# A nanobody against a Bacteroidota lipopolysaccharide-assembly protein

The surface covered by this nanobody was made of two helices, the edge of a strand, some neighboring loops and a tryptophan at the very end of the chain. It belonged to our target, a lipopolysaccharide-assembly protein from Bacteroidota. Every structure and outcome we will consider was computed, and none was measured.

The target sequence: MKPVSGFRWIIRTFFIIHFSLFINSCGVYSFTGTTLSPDLKSITISNFTMATAGGPANLALNFNEKLKEYYQRYTNLKVLPNNGDLSLEGSITNYDLLAVAPTASDQAGLNRLQVTVQVRFVNNKDESKNFEQSFSFYQDFPQNQTLTQNEGRLVPKILDQLVLDIFNKTAADW

The starting nanobody: DVQLQASGGGSVQAGGSLRLSCVASQNIPVFVPAGWYRQVPGSQRERVALIAGDRTEYAGSVEGRFTISRDNAKNSIYLQMNNLKPEDSAVYYCRAFFKGYYWGQGTQVTVSS

This is the structural model for those sequences.
Amino acid sequence: MKPVSGFRWIIRTFFIIHFSLFINSCGVYSFTGTTLSPDLKSITISNFTMATAGGPANLALNFNEKLKEYYQRYTNLKVLPNNGDLSLEGSITNYDLLAVAPTASDQAGLNRLQVTVQVRFVNNKDESKNFEQSFSFYQDFPQNQTLTQNEGRLVPKILDQLVLDIFNKTAADW
Amino acid sequence: DVQLQASGGGSVQAGGSLRLSCVASQNIPVFVPAGWYRQVPGSQRERVALIAGDRTEYAGSVEGRFTISRDNAKNSIYLQMNNLKPEDSAVYYCRAFFKGYYWGQGTQVTVSS
């Protein structure tokens, strides 16, 4: 009968060796692909306009500022007034307050604030990336509260997500 | 220079669960795109999950079983993997954008039948 201690030592040694091999097999990759193309150095962001009657007077201004700030802060692109390698333009087409009916699991109904923007994107270095598309996002709040009570909190969240959605479509390589 | 550290891999039987973590070496803003990819030897990396702000996206093969999340205070993203299958066995990589894309080191996931 083989000693039990000898068998345990063999198993421990085998496990330790395999564990060490797994540690050494992890490569750190500096992927050189799929940042913004090296050719892309600049972006032109035209001021988005209001194409809806609804919404705060400063909605388009706030959206434009958030959009420009995102590209300035989180990319190496230079924001130019015109003739950028990339071009963004569009309009805010909807600012809607909708009622959301209660479900069986929901004790109270919700109000839904939804914002939609229409975006035209041009990549002057690769026309296959061009698009025109709507982007929409919403935030819900309790029906026993007014839009005025919630607008200051919710609108920034909606605009931040719309900016991120546009960035993800235009500059991120997902 | 941003470094991503992926961890949480291991061996598990089919039907089991694992949670992957990815920690960034610098403060990465909440609203940067981040995600998980996986690679089987001899294949290209495939996107498994994406988180960008309040939106998440999943590959069809993992939808309903995997959940991506983030903890902004810890500069971390997570992948909760439930009901694991042998075909989920791969090296898993996290990826995040911050003035370019960065990859974590792989973490091995092995699912035995």
């Amino acid at each position: 009968m083989k000693p039990v201690s000898g068998f345990r030592w063999i198993i421990r040694t085998f496990f330790i060796i395999h564990f060490s091999l797994f540690i050494n097999s992890c490569g750190v990759y500096s992927f050189t692909g799929t940042t913004l193309s090296p050719d892309l150095k600049s972006i032109t962001i035209s001021n988005f306009t209001m194409a809806t009657a609804g919404g705060p007077a400063n909605l388009a201004l706030n959206f434009n500022e958030k959009l420009k700030e995102y590209y300035q802060r989180y990319t190496n692109l230079k924001v130019l007034p015109n003739n950028g390698d990339l071009s963004l333009e569009g309009s805010i087409t909807n600012y809607d307050l909708l009622a959301v009916a209660p479900t069986a699991s929901d004790q109270a109904g919700l109000n839904r604030l939804q914002v939609t923007v229409q975006v035209r994107f041009v990549n002057n270095k690769d026309e296959s990336k061009n698009f025109e598309q709507s982007f929409s996002f919403y935030q819900d709040f309790p029906q026993n509260q007014t839009l005025t009570q919630n607008e200051g909190r919710l609108v920034p969240k909606i605009l931040d997500q719309l900016v991120l959605d546009i960035f993800n479509k235009t500059a991120a390589d997902w | 220079d941003v470094q991503l550290q992926a961890s949480g891999g291991g061996s598990v039987q089919a039907g089991g669960s694992l949670r992957l973590s990815c920690v960034a070496s610098q403060n990465i803003p909440v609203f940067v795109p981040a995600g998980w990819y996986r690679q089987v030897p001899g294949s290209q990396r495939e996107r498994v999950a994406l988180i960008a702000g309040d939106r998440t996206e999943y590959a069809g093969s993992v939808e309903g079983r995997f959940t991506i999340s983030r903890d902004n205070a810890k500069n971390s993203i997570y992948l909760q993997m439930n009901n694991l299958k042998p075909e989920d066995s791969a090296v898993y990589y996290c990826r995040a954008f911050f003035k370019g894309y960065y990859w974590g080191q792989g973490t091995q996931v092995t699912v035995s039948s």

Numbering ran sequentially along each chain, without an antibody scheme. At the outset, the binder's CDR1 lay against the helices, CDR2 reached target Q161 and the strand, and CDR3 stretched from target Y74 to W174. At each step, a script made mutations in the incumbent, the best binder so far, and the variant was compared with it.

## Around the target's terminal tryptophan

We began with P33A + A34T + G35I + L50F, which was predicted to be harmful. Binder P33 and L50 had rested against target W174, with A34 and G35 at its fringe. Larger side chains may have crowded the ring, but the variant could not be placed reliably enough to tell.

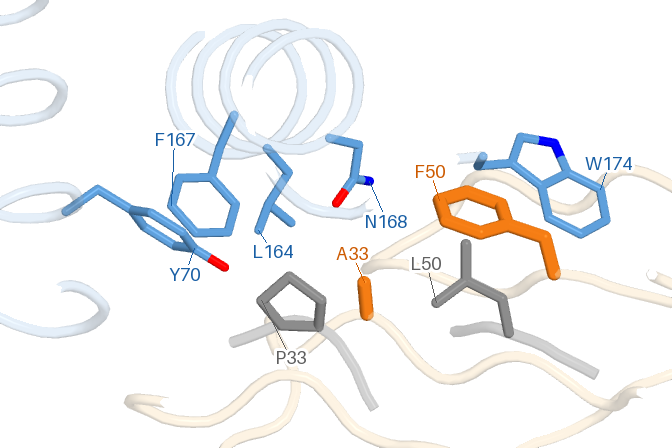
P33A and L50F near target L164, F167 and W174, with old side chains gray, new ones orange and target residues blue. Each close-up shows one of several predicted models, with close polar atoms joined by dashes; the discussion ignores those that don't recur across predictions.

Step 2, R95E + F97Y, was computed to be unfavorable. Binder R95 had lain against target W174 and hydrogen-bonded to the backbone of D173, while binder F97 met target F167. Reversing a charge beside the target's acidic end was a plausible cost, though no dependable structure emerged.

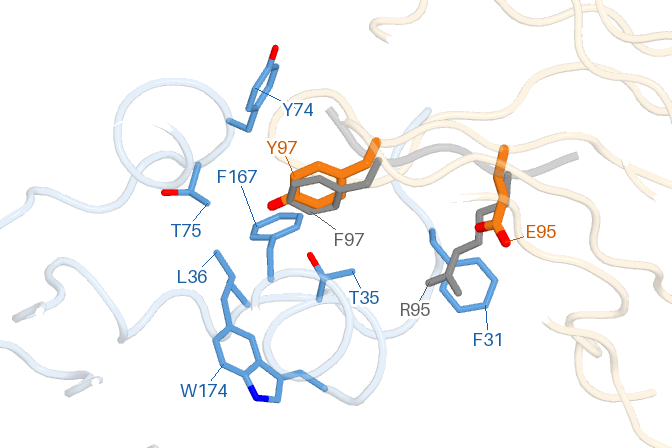
F97Y and R95E near target T35, F167 and W174.

In step 3, L50Y + A52P + R55N + Y101K was predicted to be very harmful. Binder R55 had formed a salt bridge with target D165, which asparagine cannot do, and binder A52 had made a backbone hydrogen bond to target Q161, which proline might disturb. The other mutations altered neighbors of target W174. With the binding mode uncertain, the blame could not be divided.

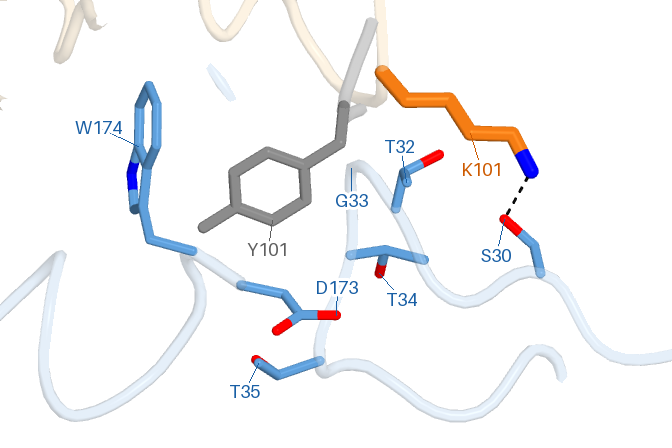
Y101K near target T34, D173 and W174.

Step 4, P29D + P33I, was predicted to be helpful and gave us a new incumbent. Binder position 29 exchanged contact with target Y74 for a salt bridge to R73. Binder I33 kept proline's partners, target F167 and W174, and also reached L164 and N168, suggesting that a branched hydrocarbon filled this largely hydrophobic patch better. Nearby, binder V32 gained contact with target L164, while binder F31 lost its backbone hydrogen bond to target Y70.

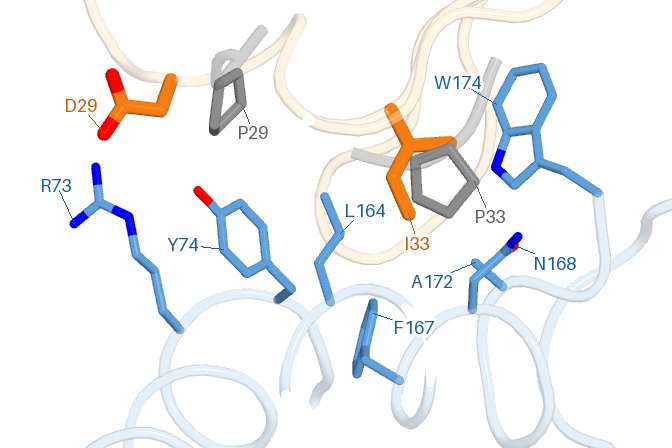
P33I and P29D near target R73, L164, F167 and W174.

Next came step 5, G35L + R95K + G100H, computed to be unfavorable. Binder L35 reached target W174, but K95 lacked arginine's contact with that ring, and binder Y37 lost it too. Binder H100 found no lasting partner, and Y101 left target T34. The leucine may have displaced more useful packing than it supplied.

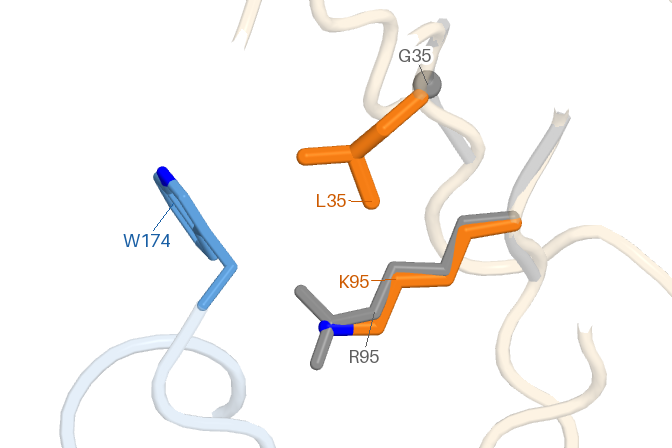
R95K and G35L beside target W174, with the old binder laid onto the new pose.

## Along the helices and the strand edge

For step 6, G53N + A96V, the computed result was strongly unfavorable. Binder G53 had only grazed target Q161 and L164, as binder A96 had target W174. Such slight contacts did not explain the loss, and the variant had no trustworthy placement. Perhaps the small residues supported the shapes of their loops.

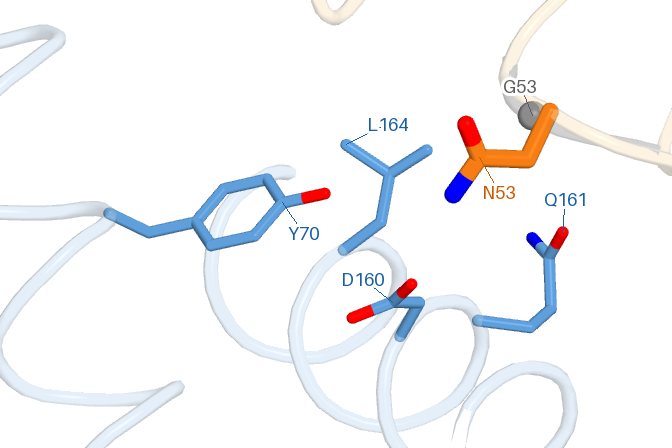
G53N near target D160, Q161 and L164, with the variant laid onto the earlier design's pose.

Step 7, D29P + I33P + A52P + D54G, was predicted to be very harmful. It reversed step 4 and changed both binder residues whose backbones bonded to target Q161. Proline restricts a backbone and glycine loosens it, so either might have unsettled CDR2, but the modelled complex was too uncertain to show this.

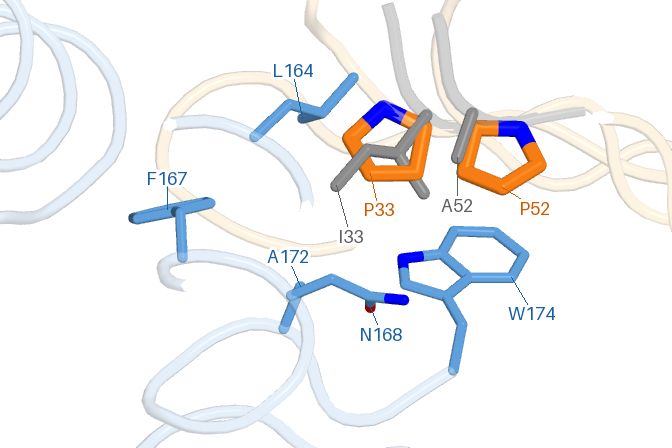
I33P and A52P near target L164, F167 and W174, with the variant laid onto the earlier design's pose.

A34V + D54E + K99R, step 8, was computed to be strongly favorable and was carried forward. Binder E54, a methylene longer than aspartate, kept the backbone bond to target Q161 while reaching the strand, where it lay against target F137 and hydrogen-bonded to Q139. Binder R99 retained lysine's packing against target Y74 and T75 and bonded to the target backbone from Q72 through T75, a natural role for arginine's hydrogen-bond donors.

Binder V34 had no stable contact. In CDR1, D29 gained packing and a hydrogen bond with target Y74, and binder F31 recovered its bond to target Y70. The longer polar side chains probably mattered, although this step did not separate them.

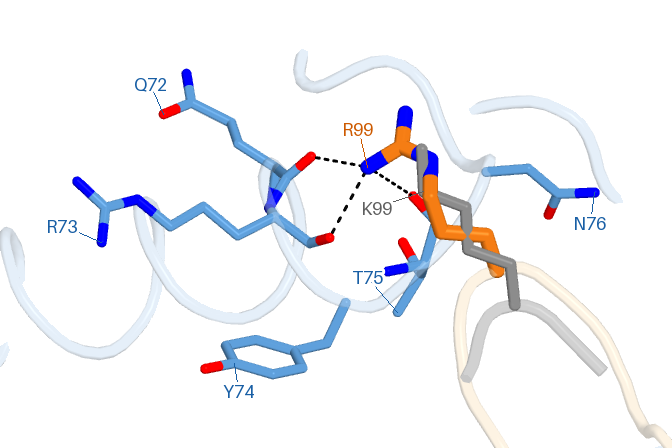
K99R beside target Q72, R73, Y74, T75 and N76.

## CDR1 and CDR3 around target Y74 and T35

Step 9, D29P + V30E + Y101D, was predicted to be harmful. Proline could not keep binder D29's hydrogen bond to target Y74, and binder E30 found no steady partner. Binder position 101 traded packing against target W174 for a hydrogen bond to T35. The nanobody shifted, and its R99 lost its hold on target T75.

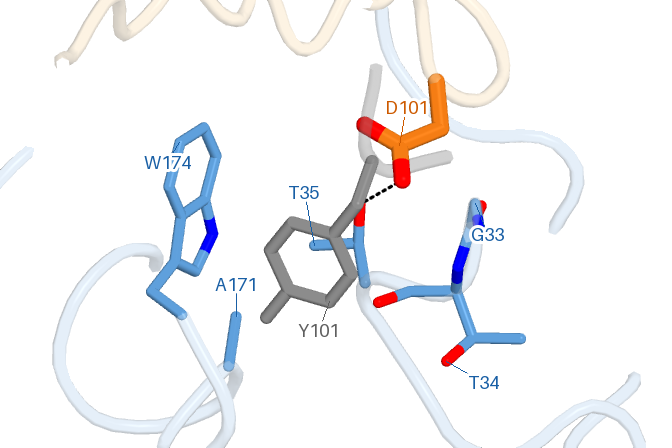
Y101D near target T34, T35 and W174.

In step 10, F31I + E57V + F97Y + F98Y was computed to be strongly unfavorable. Binder F31 had nestled among target Y70, Y74, D160 and L164, whereas isoleucine held none of them. Binder D29 also lost target Y74, and binder I33 lost target F167. Binder Y97 gained a bond to the backbone of target Y74, binder Y98 kept its contact, and V57 made none. The loosening of CDR1 seemed the likeliest cause.

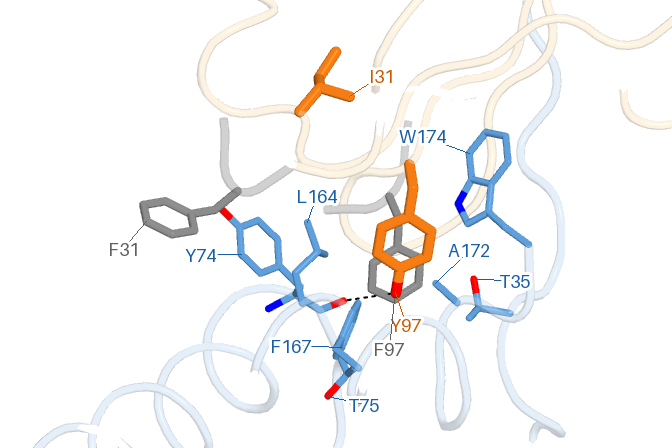
F97Y and F31I near target Y74, L164, F167 and W174.

The prediction for step 11, F31L + T56I, was that it would be very harmful. Binder L31 came away from the target, and binder D29 and I33 suffered the same losses as in step 10. Binder position 56 had no stable contact before or after, but an indirect effect remained possible, so leucine alone could not be blamed.

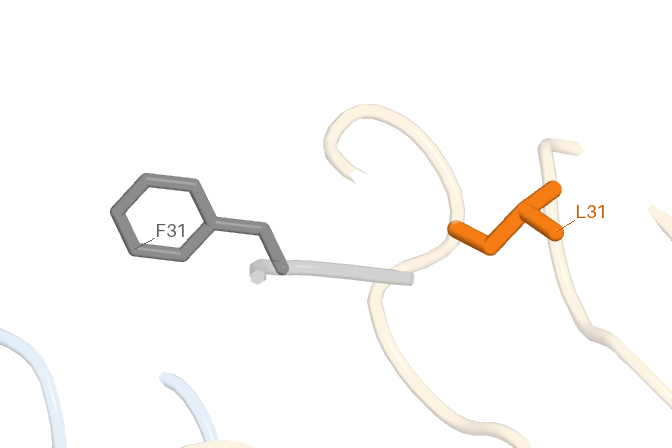
F31L, with the old binder laid onto the new pose and no target residue close enough to draw.

Step 12, D29P + V30E + R99K + Y101D, was computed to be strongly unfavorable. Binder P29 and D101 only brushed the target, and K99 kept just the backbone-to-backbone bond with target Y74. This variant differed from step 9 only by R99K and fell further, which argued for arginine's wider hydrogen bonding, at least in that background.

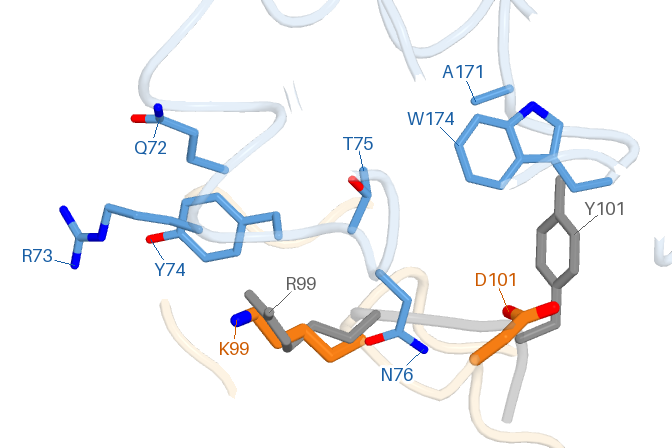
R99K and Y101D near target R73, Y74, T75 and W174.

D29P + Y101D, step 13, was predicted to be very harmful. Binder position 29 again lost its bond to target Y74. Binder D101 touched target T35 and made a backbone bond with G33, while binder R99 lost its packing against target T35. The milder loss in step 9 suggested that V30E had softened the damage, although its contacts did not show how.

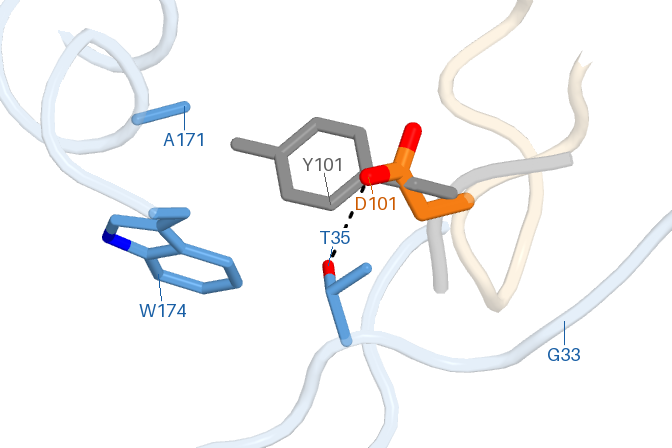
Y101D near target G33, T35 and W174.

Step 14, V30E + F31L + G100R + Y101D, was computed to be favorable, and the variant became the incumbent. Binder D101 left target W174 for T34 and T35, hydrogen-bonding to both the backbone and the side chain of T35, a good match for a carboxylate. Binder R95 also bonded to target T35, and binder F97 settled against target T35 and L36.

This time binder L31 stayed against target Y74, D160 and L164 and kept the backbone bond to Y70. Binder E30 only skimmed the surface, and R100 had no lasting contact. F31L and Y101D had both appeared in losing variants, so their company apparently mattered: here T56I was absent and binder D29 was retained.

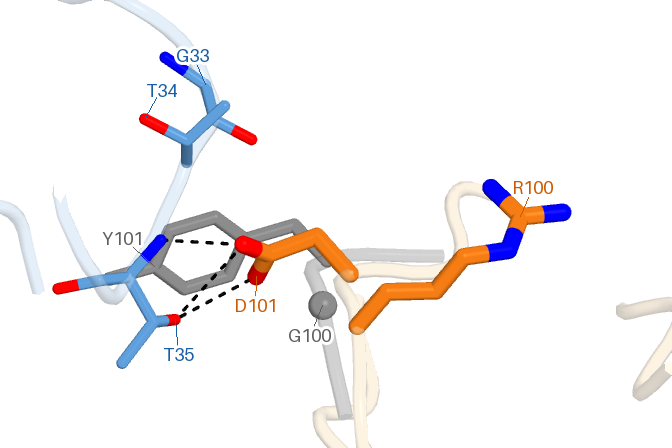
Y101D and G100R near target G33, T34 and T35, with the old binder laid onto the new pose.

## The helix face shared by CDR1 and CDR2

In step 15, D29N + L50Y + A52L + E54I was predicted to be harmful. Binder L52 added packing against target L164, D165 and N168, and binder Y50 stayed on target W174, but binder I54 could not hydrogen-bond to target Q139. The nanobody moved, and its N29 and L31 both lost target Y74. Even a new salt bridge from binder E30 to target R73 apparently did not compensate.

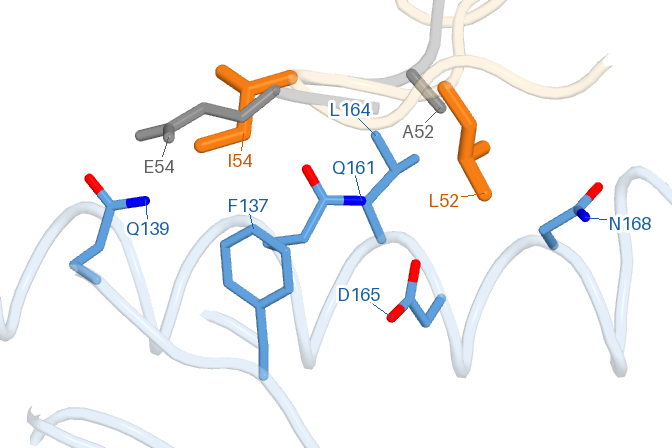
E54I and A52L near target F137, Q139, Q161 and L164.

Step 16, L31P + D101Y, was computed to be strongly unfavorable. Binder P31 lost leucine's contacts, including the backbone bond to target Y70, perhaps because proline has no amide hydrogen and constrains the loop. Binder Y101 returned to target W174, giving up the bonds to T35. In the altered pose, binder D29 parted from target Y74, and binder I33 from target F167.

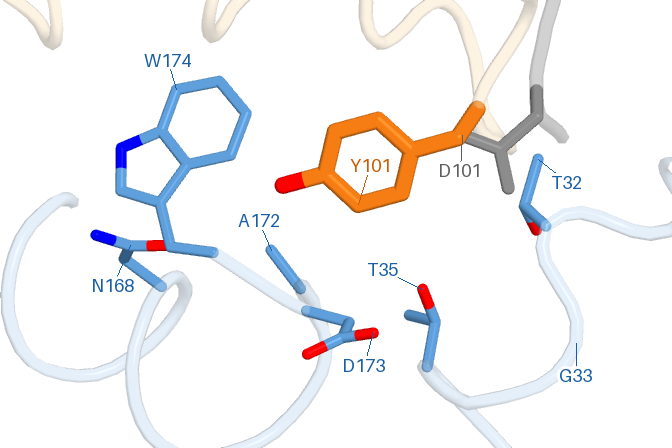
D101Y near target T32, T35, A172 and W174.

L50A + A52W + G53R, step 17, was predicted to be very harmful. Locally the chemistry looked attractive: binder W52 hydrogen-bonded to target D165, binder R53 formed a salt bridge with target D160, and binder A50 still met target W174. Yet the nanobody shifted, breaking CDR1's bonds to target Y70 and Y74. As in step 15, extra bulk in CDR2 seemed to win contacts at CDR1's expense.

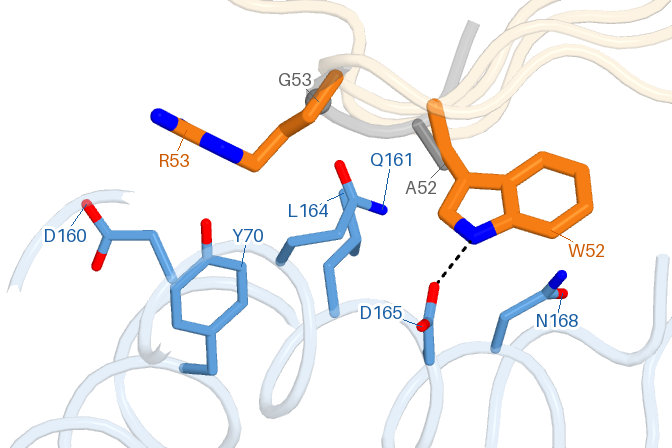
A52W and G53R near target D160, Q161, L164 and D165.

## The whole interface

The best design came from step 14 and carried P29D + V30E + F31L + P33I + A34V + D54E + K99R + G100R + Y101D. It was computed to be far more favorable than the start, with a confidently predicted interface.

Its sequence: DVQLQASGGGSVQAGGSLRLSCVASQNIDELVIVGWYRQVPGSQRERVALIAGERTEYAGSVEGRFTISRDNAKNSIYLQMNNLKPEDSAVYYCRAFFRRDYWGQGTQVTVSS

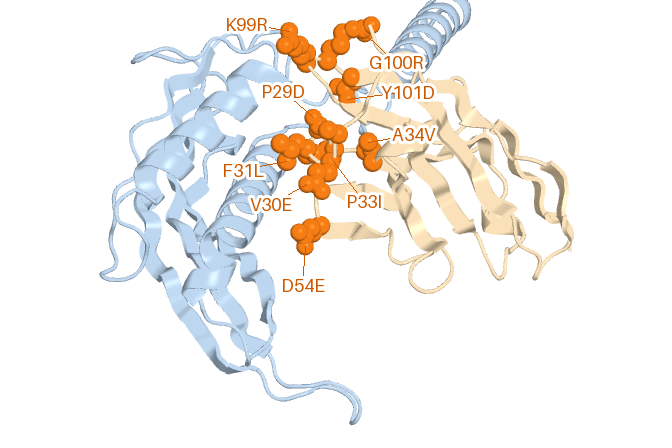
The final complex, with the target pale blue, the binder pale orange and side chains that differ from the start as orange spheres.

So what did this target want? In CDR1, the predictions favored an aspartate at 29 beside target R73 and Y74, leucine or phenylalanine at 31 against the helices, and isoleucine at 33 spanning target L164, F167 and W174. In CDR2, they favored small residues at 52 and 53, a glutamate at 54 reaching target Q139, and a retained arginine at 55 opposite target D165.

In CDR3, they favored arginine at 95 and phenylalanine at 97 linking target T35 and W174, arginine at 99 along the backbone around target Y74, and aspartate at 101 against target T35, a choice that succeeded only in a variant keeping binder D29. Most of these preferences came from grouped mutations, so they were best read as a set.

The predictions argued against crowding target W174, putting proline at binder positions 29, 31, 33 or 52, and enlarging CDR2 where it met the helix. Above all, they favored new contacts that left CDR1 seated on the target.